# Substitutions in a minibinder against the phosphatase PhoE

The target was the broad specificity phosphatase PhoE from Streptosporangiales.

Target sequence: MLFVRHASTPGMRGARFPSGREGADPSSLEAAARLTASLGSFETGPAFVSPARAAWETAVAMGLEPVVVAALAEQDHGRWSGLPYEEVAVREPESFARWLADRDAAPHGGESRSAAAERVARWLDERHEQEGDSGAGRSGSGGGGRAVVVCDVGAIRAALGHALGADPAPFDLAPLSLTQLSAAREGWRIGYVNRKAAS

Starting binder sequence: MRKYRIKVNDHELILGIDDDGNIVSISVDGKEPELGEVEQVKDHYVIKLNEELMKLLDNTETIVVPKEDAEEIS

Predicted structure:
């Protein structure tokens, strides 16, 4: 399974909570169109996309025919959606501090980080079972799935954390970067993380 | 220090690990670049590659190696 972080948006450049409503930067979508050559064997597999506008635009720019998956949405940040991180830190310092410290907290009225991570993990494991039709002569330990998934950093970190069984905090992911997971016999194996396009 | 061999794609990595279990050196296909940031997360090594290592490993910033995949060679 190959994860693509979607093309850059004004909100990503402005350090804002994601809203899912922004279009991607045109120059970033031009770079996305060049990623198709990097897909290799993934080019013939199924394609999935988060409900974010920029994720759809990225998948289309790559020449994919994606299916929208609600489970791949970024965390719902409630009333903080679209606001600068710095503005929220100043206006709601105690709620912001709680949000940073407690992955089960949802002071913004939306979704906790743990709840968002759980729905991504369930979707992954559903795909594992479907691709893993373990009675059909499939090798579980070296056979990566062929699906391409276009989404944002939150969903990809949730997938990595699920594969590790641990907090994915160390992972930085550039726009249009590639991250690979393959189905093991049990769970998921991480291949590479944050592979950047050739410049 | 003990040495462990790992394969990453078509590349051979050799990790030097001290008695405390910390990674203290890395070799890639016989070259010994400076070690980047290394962290242990549960049963995995998480290795953030510096610019020289990224160039050797297909512009990959981070590799994740299960500790069980490391083969002791010394």
């Amino acid at each position: 399974m190959l994860f693509v972080r979607h093309a850059s948006t004004p909100g990503m450049r402005g350090a804002r909570f994601p809203s899912g409503r922004e279009g991607a930067d045109p120059s970033s979508l031009e770079a996305a169109a060049r990623l198709t050559a990097s897909l290799g064997s993934f080019e013939t597999g199924p394609a999935f996309v988060s409900p974010a506008r920029a994720a759809w635009e990225t998948a289309v720019a790559m020449g994919l025919e994606p299916v929208v998956v609600a489970a791949l949405a970024e965390q719902d940040h409630g009333r903080w959606s679209g606001l600068p991180y710095e503005e929220v830190a100043v206006r709601e310092p105690e709620s912001f501090a709680r949000w940073l410290a407690d992955r089960d907290a949802a002071p913004h009225g939306g979704e906790s980080r743990s709840a968002a991570a759980e729905r991504v993990a369930r979707w992954l494991d559903e795909r594992h079972e479907q691709e893993g039709d373990s009675g059909a002569g499939r090798s579980g330990s070296g056979g990566g799935g062929r699906a391409v998934v276009v989404c944002d950093v939150g969903a990809i970190r949730a997938a990595l954390g699920h594969a590790l069984g641990a907090d994915p905090a160390p992972f930085d992911l550039a726009p249009l970067s590639l991250t690979q997971l393959s189905a093991a016999r049990e769970g998921w194996r991480i291949g590479y993380v944050n592979r950047k396009a050739a410049s | 220090m003990r040495k462990y061999r790992i394969k990453v794609n078509d590349h051979e990595l050799i990790l030097g690990i001290d008695d405390d279990g910390n990674i203290v050196s890395i070799s890639v296909d016989g070259k010994e670049p400076e070690l980047g940031e290394v962290e242990q997360v549960k049963d995995h090594y998480v290795i953030k590659l510096n610019e020289e290592l990224m160039k050797l490993l297909d512009n990959t910033e981070t590799i994740v190696v299960p500790k069980e995949d490391a083969e002791e060679i010394s």

All structures and outcomes were computed rather than measured, with each effect judged by comparing predicted interfaces.

## Round 1: N9E

With N9E in the binder, the complex was predicted to be more stable, and this variant became the current lead. Asn9, in a binder loop, had only grazed the target's Arg195. Glu9 formed a salt bridge with that arginine and rested against the target's Tyr192. The longer, negatively charged side chain probably helped by reaching a positive charge that the neutral amide had hardly engaged.

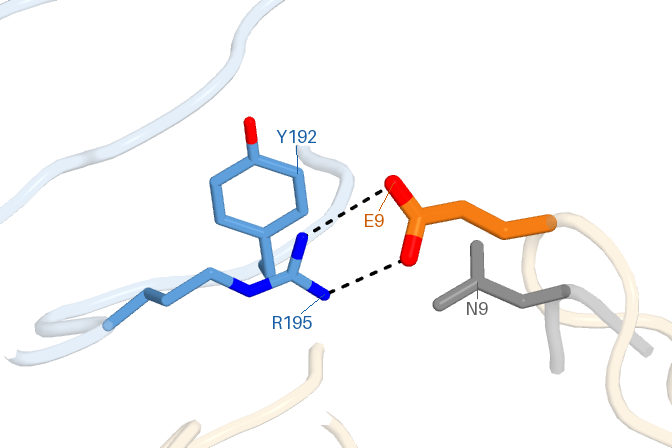
N9E, with the old side chain in gray, the new one in orange and the target's Tyr192 and Arg195 in blue. Here and below, any dashes link polar atoms that lie close in one sampled model; only those that persist from model to model count as bonds in the text.

## Round 2: L57S

With L57S, the binder was predicted to grip the target less well, and Leu57 was retained. Both leucine and serine at this loop position made only marginal contact with the target's Arg195, so the contacts did not explain the loss. A larger, nonpolar side chain may help to support the loop.

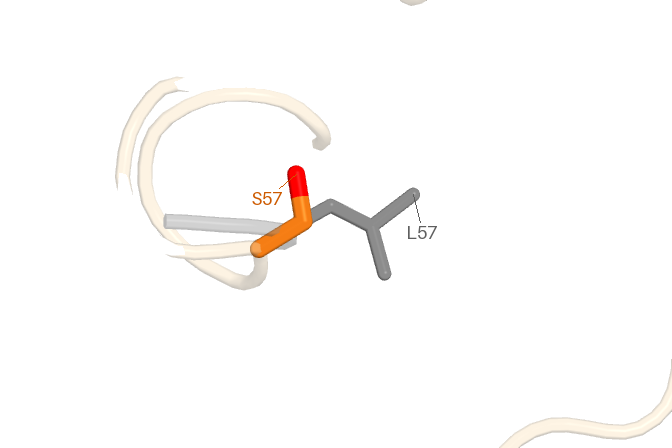
L57S, with no target residue near enough to be drawn.

## Round 3: V46P+T60S

Swapped into the current lead, V46P+T60S severely impaired predicted binding and was discarded. Val46, in the binder's fifth strand, had lain against the target's Phe171, while the loop residue Thr60 had touched the target's Tyr192 and hydrogen-bonded to its Arg195. The variant could not be placed reliably on the target. Proline lacks a backbone amide hydrogen and tends to disrupt strands, and serine lacks threonine's methyl group, so either could have contributed.

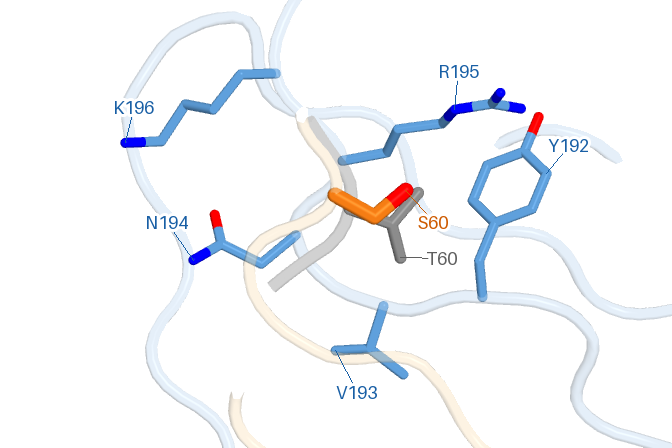
T60S beside the target segment from Tyr192 to Lys196.

## Round 4: P33Y+M54Q

The P33Y+M54Q variant was predicted to be a stronger binder than the current lead, and replaced it. Binder loop position 33 had no consistent target contact as proline or tyrosine. In the binder's first helix, Gln54 brushed the target's Lys196 just as Met54 had. The contacts did not account for the gain, and neither substitution could be credited alone.

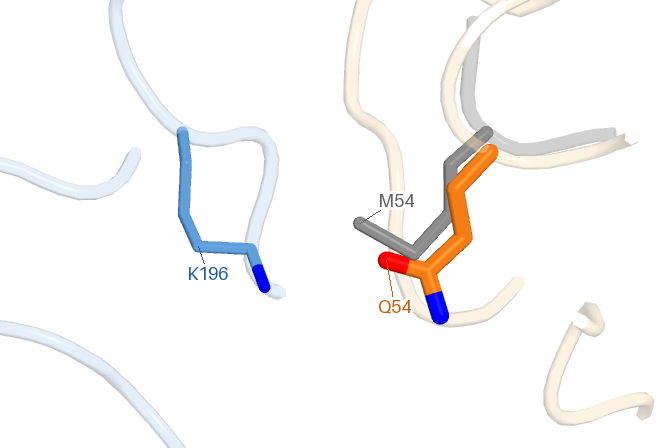
M54Q near the target's Lys196.

## Round 5: E61I+V64F

With E61I+V64F, the modelled complex seemed far more loosely bound, and the pair was rejected. Both positions lay in the binder's sixth strand, which paired with a target strand. Glu61 had made backbone and additional hydrogen bonds to the target's Asn194. Val64 had nestled against the target's Phe171 and Ile190, with a backbone hydrogen bond to its Gly191.

No dependable binding arrangement emerged for the variant. Isoleucine cannot form side-chain hydrogen bonds, and phenylalanine may have been too bulky for the space that valine filled.

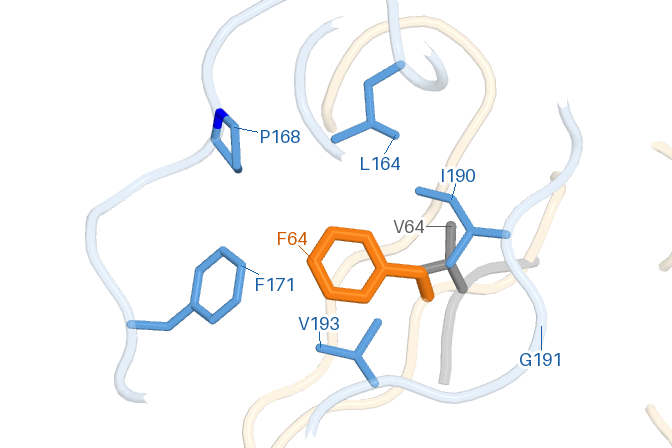
V64F among target residues including Leu164, Phe171, Ile190 and Val193.

## Round 6: K42L

When K42L was introduced, predicted binding stayed about the same, and the current lead was unchanged. Lys42, in a binder loop, had hydrogen-bonded to the backbone of the target's Gly165. Leu42 instead leaned on the target's Gly165 and Ala166, apparently exchanging a polar contact for packing of similar value.

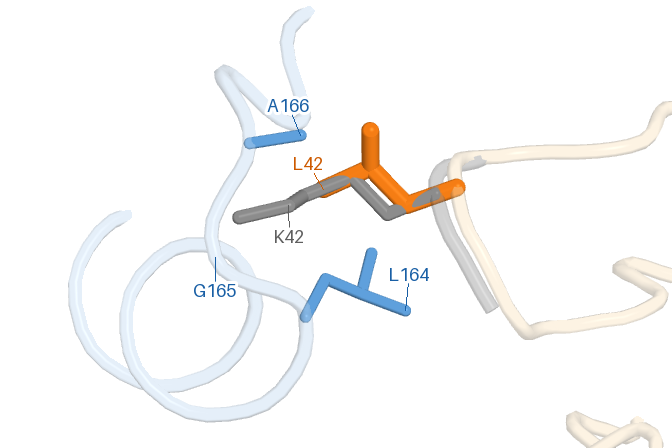
K42L beside the target's Leu164, Gly165 and Ala166.

## Round 7: K42Y+T62M

Once the binder acquired K42Y+T62M, the computed complex was less stable, so neither substitution was kept. Tyr42 gave up the hydrogen bond to the target's Gly165 and scarcely reached its Leu164. Met62, in the sixth strand, preserved threonine's contacts with the target's Phe171 and Val193, including the backbone hydrogen bond to the latter.

Elsewhere, binder Lys48 lost its salt bridge to target Asp172, and binder Val64 its backbone bond to target Gly191. Binder Glu61 also moved away from the like charge of Asp172. The larger side chains may have shifted how the binder sat.

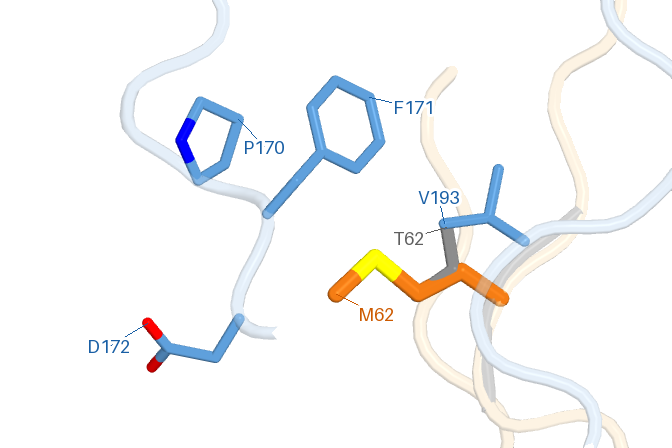
T62M with the target's Pro170, Phe171, Asp172 and Val193.

## Round 8: E9N+N59F

With E9N+N59F, the binder's predicted grip was much worse, and the current lead stood. Restoring Asn9 removed the salt bridge to the target's Arg195. At binder loop position 59, phenylalanine kept the backbone hydrogen bond and packing with the target's Lys196 and added contact with its Ala198. The backbone bond between binder Val64 and target Gly191 disappeared. Round 1 suggested that the missing salt bridge mattered, although Phe59 may have added to the loss.

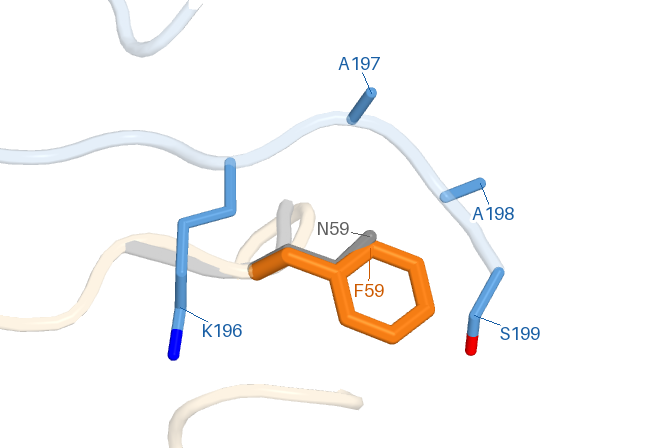
N59F alongside the target's Lys196, Ala197, Ala198 and Ser199.

## Round 9: D58R

Placed in the current lead, D58R did not appreciably alter predicted binding and was not adopted. Both aspartate and arginine at this loop position lay against the target's Arg195, but arginine brought two positive charges together. Asp58 had formed no salt bridge there, which may explain why reversing the charge was tolerated.

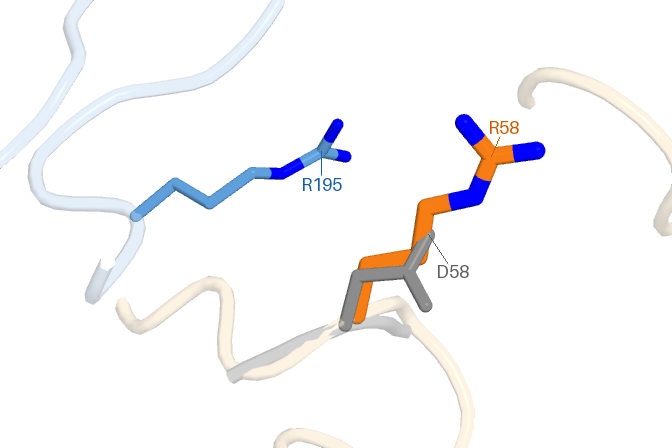
D58R next to the target's Arg195.

## Round 10: L57F+P66A

The L57F+P66A variant was a stronger binder in the predictions and became the current lead. Where Leu57 had only skimmed the target's Arg195, Phe57 hydrogen-bonded to it through the binder backbone. Ala66, in the sixth strand, settled against the target's Arg189, which proline had hardly reached, and binder Val41 gained contact with target Leu164. Small backbone adjustments may have improved the fit, but the two effects were not separated.

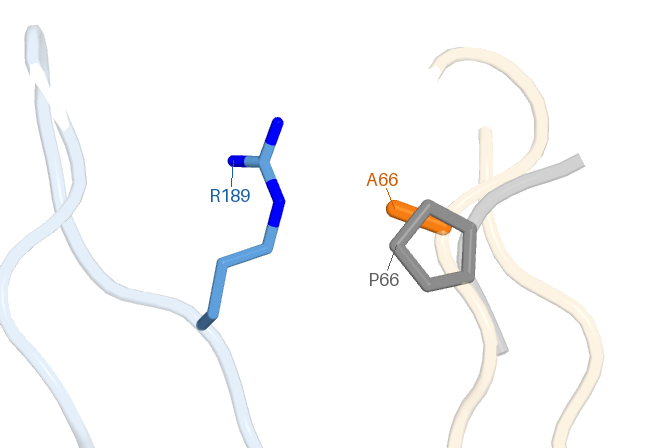
P66A next to the target's Arg189.

## Round 11: A70L

With A70L, the modelled complex seemed about as tightly bound, and Ala70 stayed. Neither residue at this binder loop position made lasting contact with the target, so the extra nonpolar surface presumably had no partner there. The contact between binder Val41 and target Leu164 was lost without evident cost.

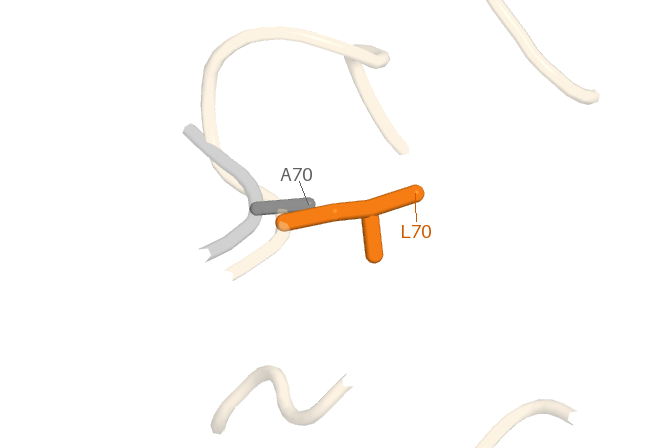
A70L, with no target residue within drawing distance.

## Round 12: F57W+V64A

Introducing F57W+V64A weakened predicted binding sharply, and the pair was dropped. Trp57 maintained the backbone hydrogen bond to the target's Arg195. Ala64 still touched the target's Ile190 and made a backbone bond to its Gly191, but no longer reached its Phe171. Alanine probably left this hydrophobic patch underfilled, though a penalty from the larger tryptophan could not be excluded.

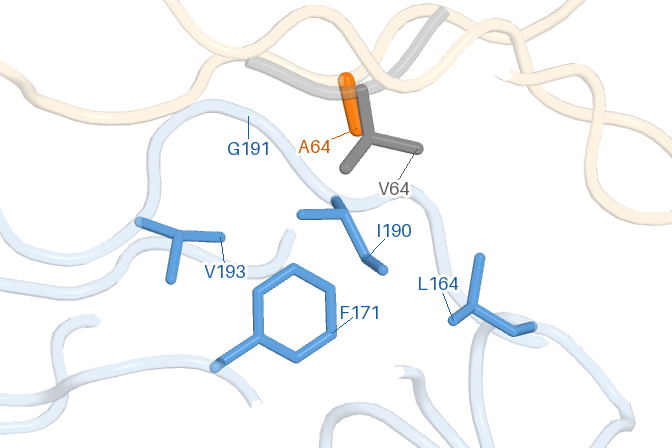
V64A amid the target's Leu164, Phe171, Ile190, Gly191 and Val193.

## Round 13: L49F

With L49F in the binder, the complex was expected to be about as stable as before, and the substitution was not carried forward. This loop position had no persistent target contact with either side chain. A new contact between binder Ile63 and target Tyr192 brought no clear benefit.

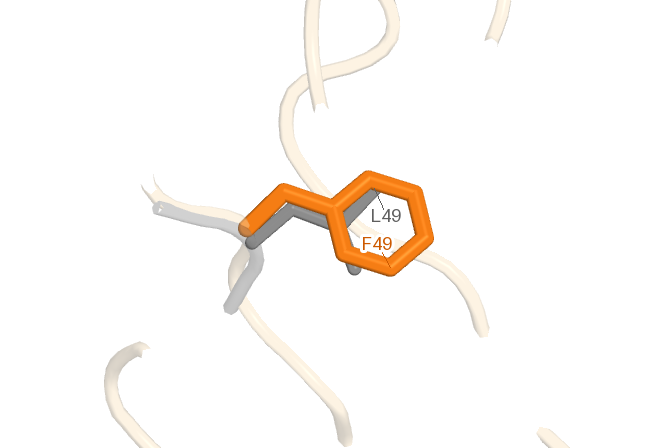
L49F, with no target residue close enough to appear.

## Round 14: N22D+F57Q

Carrying N22D+F57Q, the binder was predicted to hold the target far less well, and the current lead was kept. Binder loop position 22 had no regular target contact before or after. Gln57 lost the backbone hydrogen bond to the target's Arg195, and binder Val41 came away from target Leu164. Together with L57S, this suggested that polar side chains suited position 57 poorly, although the new charge at position 22 may also have mattered.

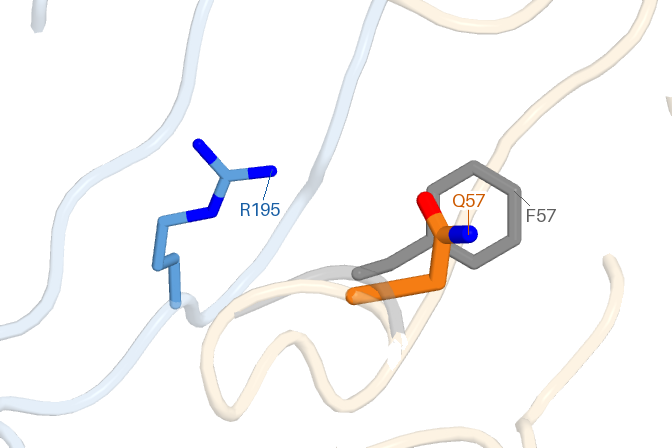
F57Q near the target's Arg195.

## Round 15: R5K+E61D

Added to the current lead, R5K+E61D left predicted binding essentially unaltered and was not retained. Position 5, in the binder's first strand, did not consistently meet the target as either residue. Asp61 preserved the hydrogen bonds and packing with the target's Asn194, and its shorter side chain no longer sat near the target's Asp172. Separating those negative charges gave no apparent advantage in this pair.

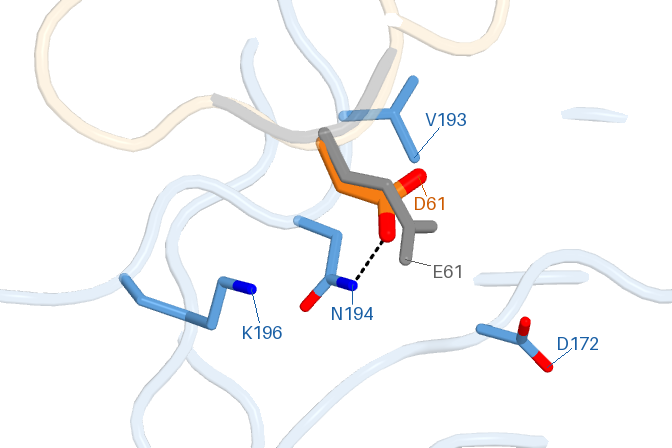
E61D with the target's Asp172, Val193, Asn194 and Lys196.

## Round 16: K42E+V64L

The K42E+V64L variant was computed to be a weaker binder than the current lead and was set aside. Glu42 lost lysine's hydrogen bond and packing with the target's Gly165, plausibly because a carboxylate cannot donate a hydrogen bond to a backbone carbonyl. Leu64 touched the target's Ile190 and bonded to the backbone of its Gly191, but lost contact with its Phe171. Binder Thr62 also stopped packing against target Val193. Leucine may have fitted less well than the β-branched valine, but either substitution could have caused the decline.

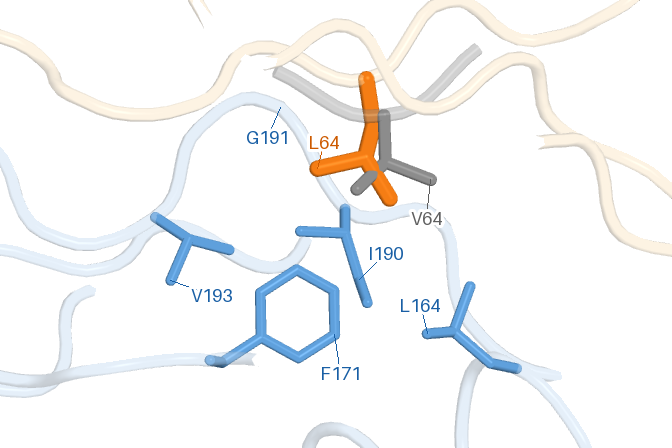
V64L surrounded by the target's Leu164, Phe171, Ile190, Gly191 and Val193.

## Final design: N9E+P33Y+M54Q+L57F+P66A

The lead from round 10 was the best design overall. It was predicted to bind far better than the starting design, and its interface was modelled with confidence.

Final binder sequence: MRKYRIKVEDHELILGIDDDGNIVSISVDGKEYELGEVEQVKDHYVIKLNEELQKLFDNTETIVVAKEDAEEIS

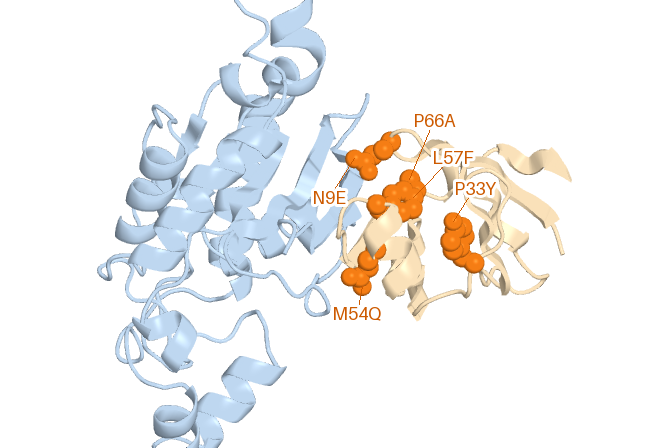
The final complex, with the target in pale blue, the binder in pale orange and the side chains that differ from the start as orange spheres.

## What the predictions favored

The predictions favored a binder that ran along the target's Arg189 to Lys196 segment, with backbone hydrogen bonds from binder positions 59, 61 and 62 to target Lys196, Asn194 and Val193, respectively. Compact, β-branched side chains covered the adjoining hydrophobic surface: binder Val46 and Val64 on target Phe171, Val64 also on Ile190, and Thr62 on Val193. Binder Val41 and His44 covered target Leu164, while lysine or leucine at position 42 served about equally beside target Gly165.

Acidic binder residues matched the target's arginines. Glu9, paired with Arg195, was the only gain traced to a single substitution, and Glu68 and Asp69 paired with Arg189. Near target Arg195, the best design also had a hydrogen-bonding Thr60 and a large nonpolar Phe57, the latter introduced together with Ala66. The Tyr33 and Gln54 pair was favored for reasons the contacts did not reveal.

The predictions argued against removing the charge at binder position 9 or placing a polar residue at 57. Every variant that replaced Val64, whether with a smaller or a larger residue, fared worse, as did those with Pro46, Met62, Tyr42 or Glu42, although these cautions rested on paired substitutions. Extra bulk at positions 49 and 70, which did not steadily contact the target, offered no predicted benefit.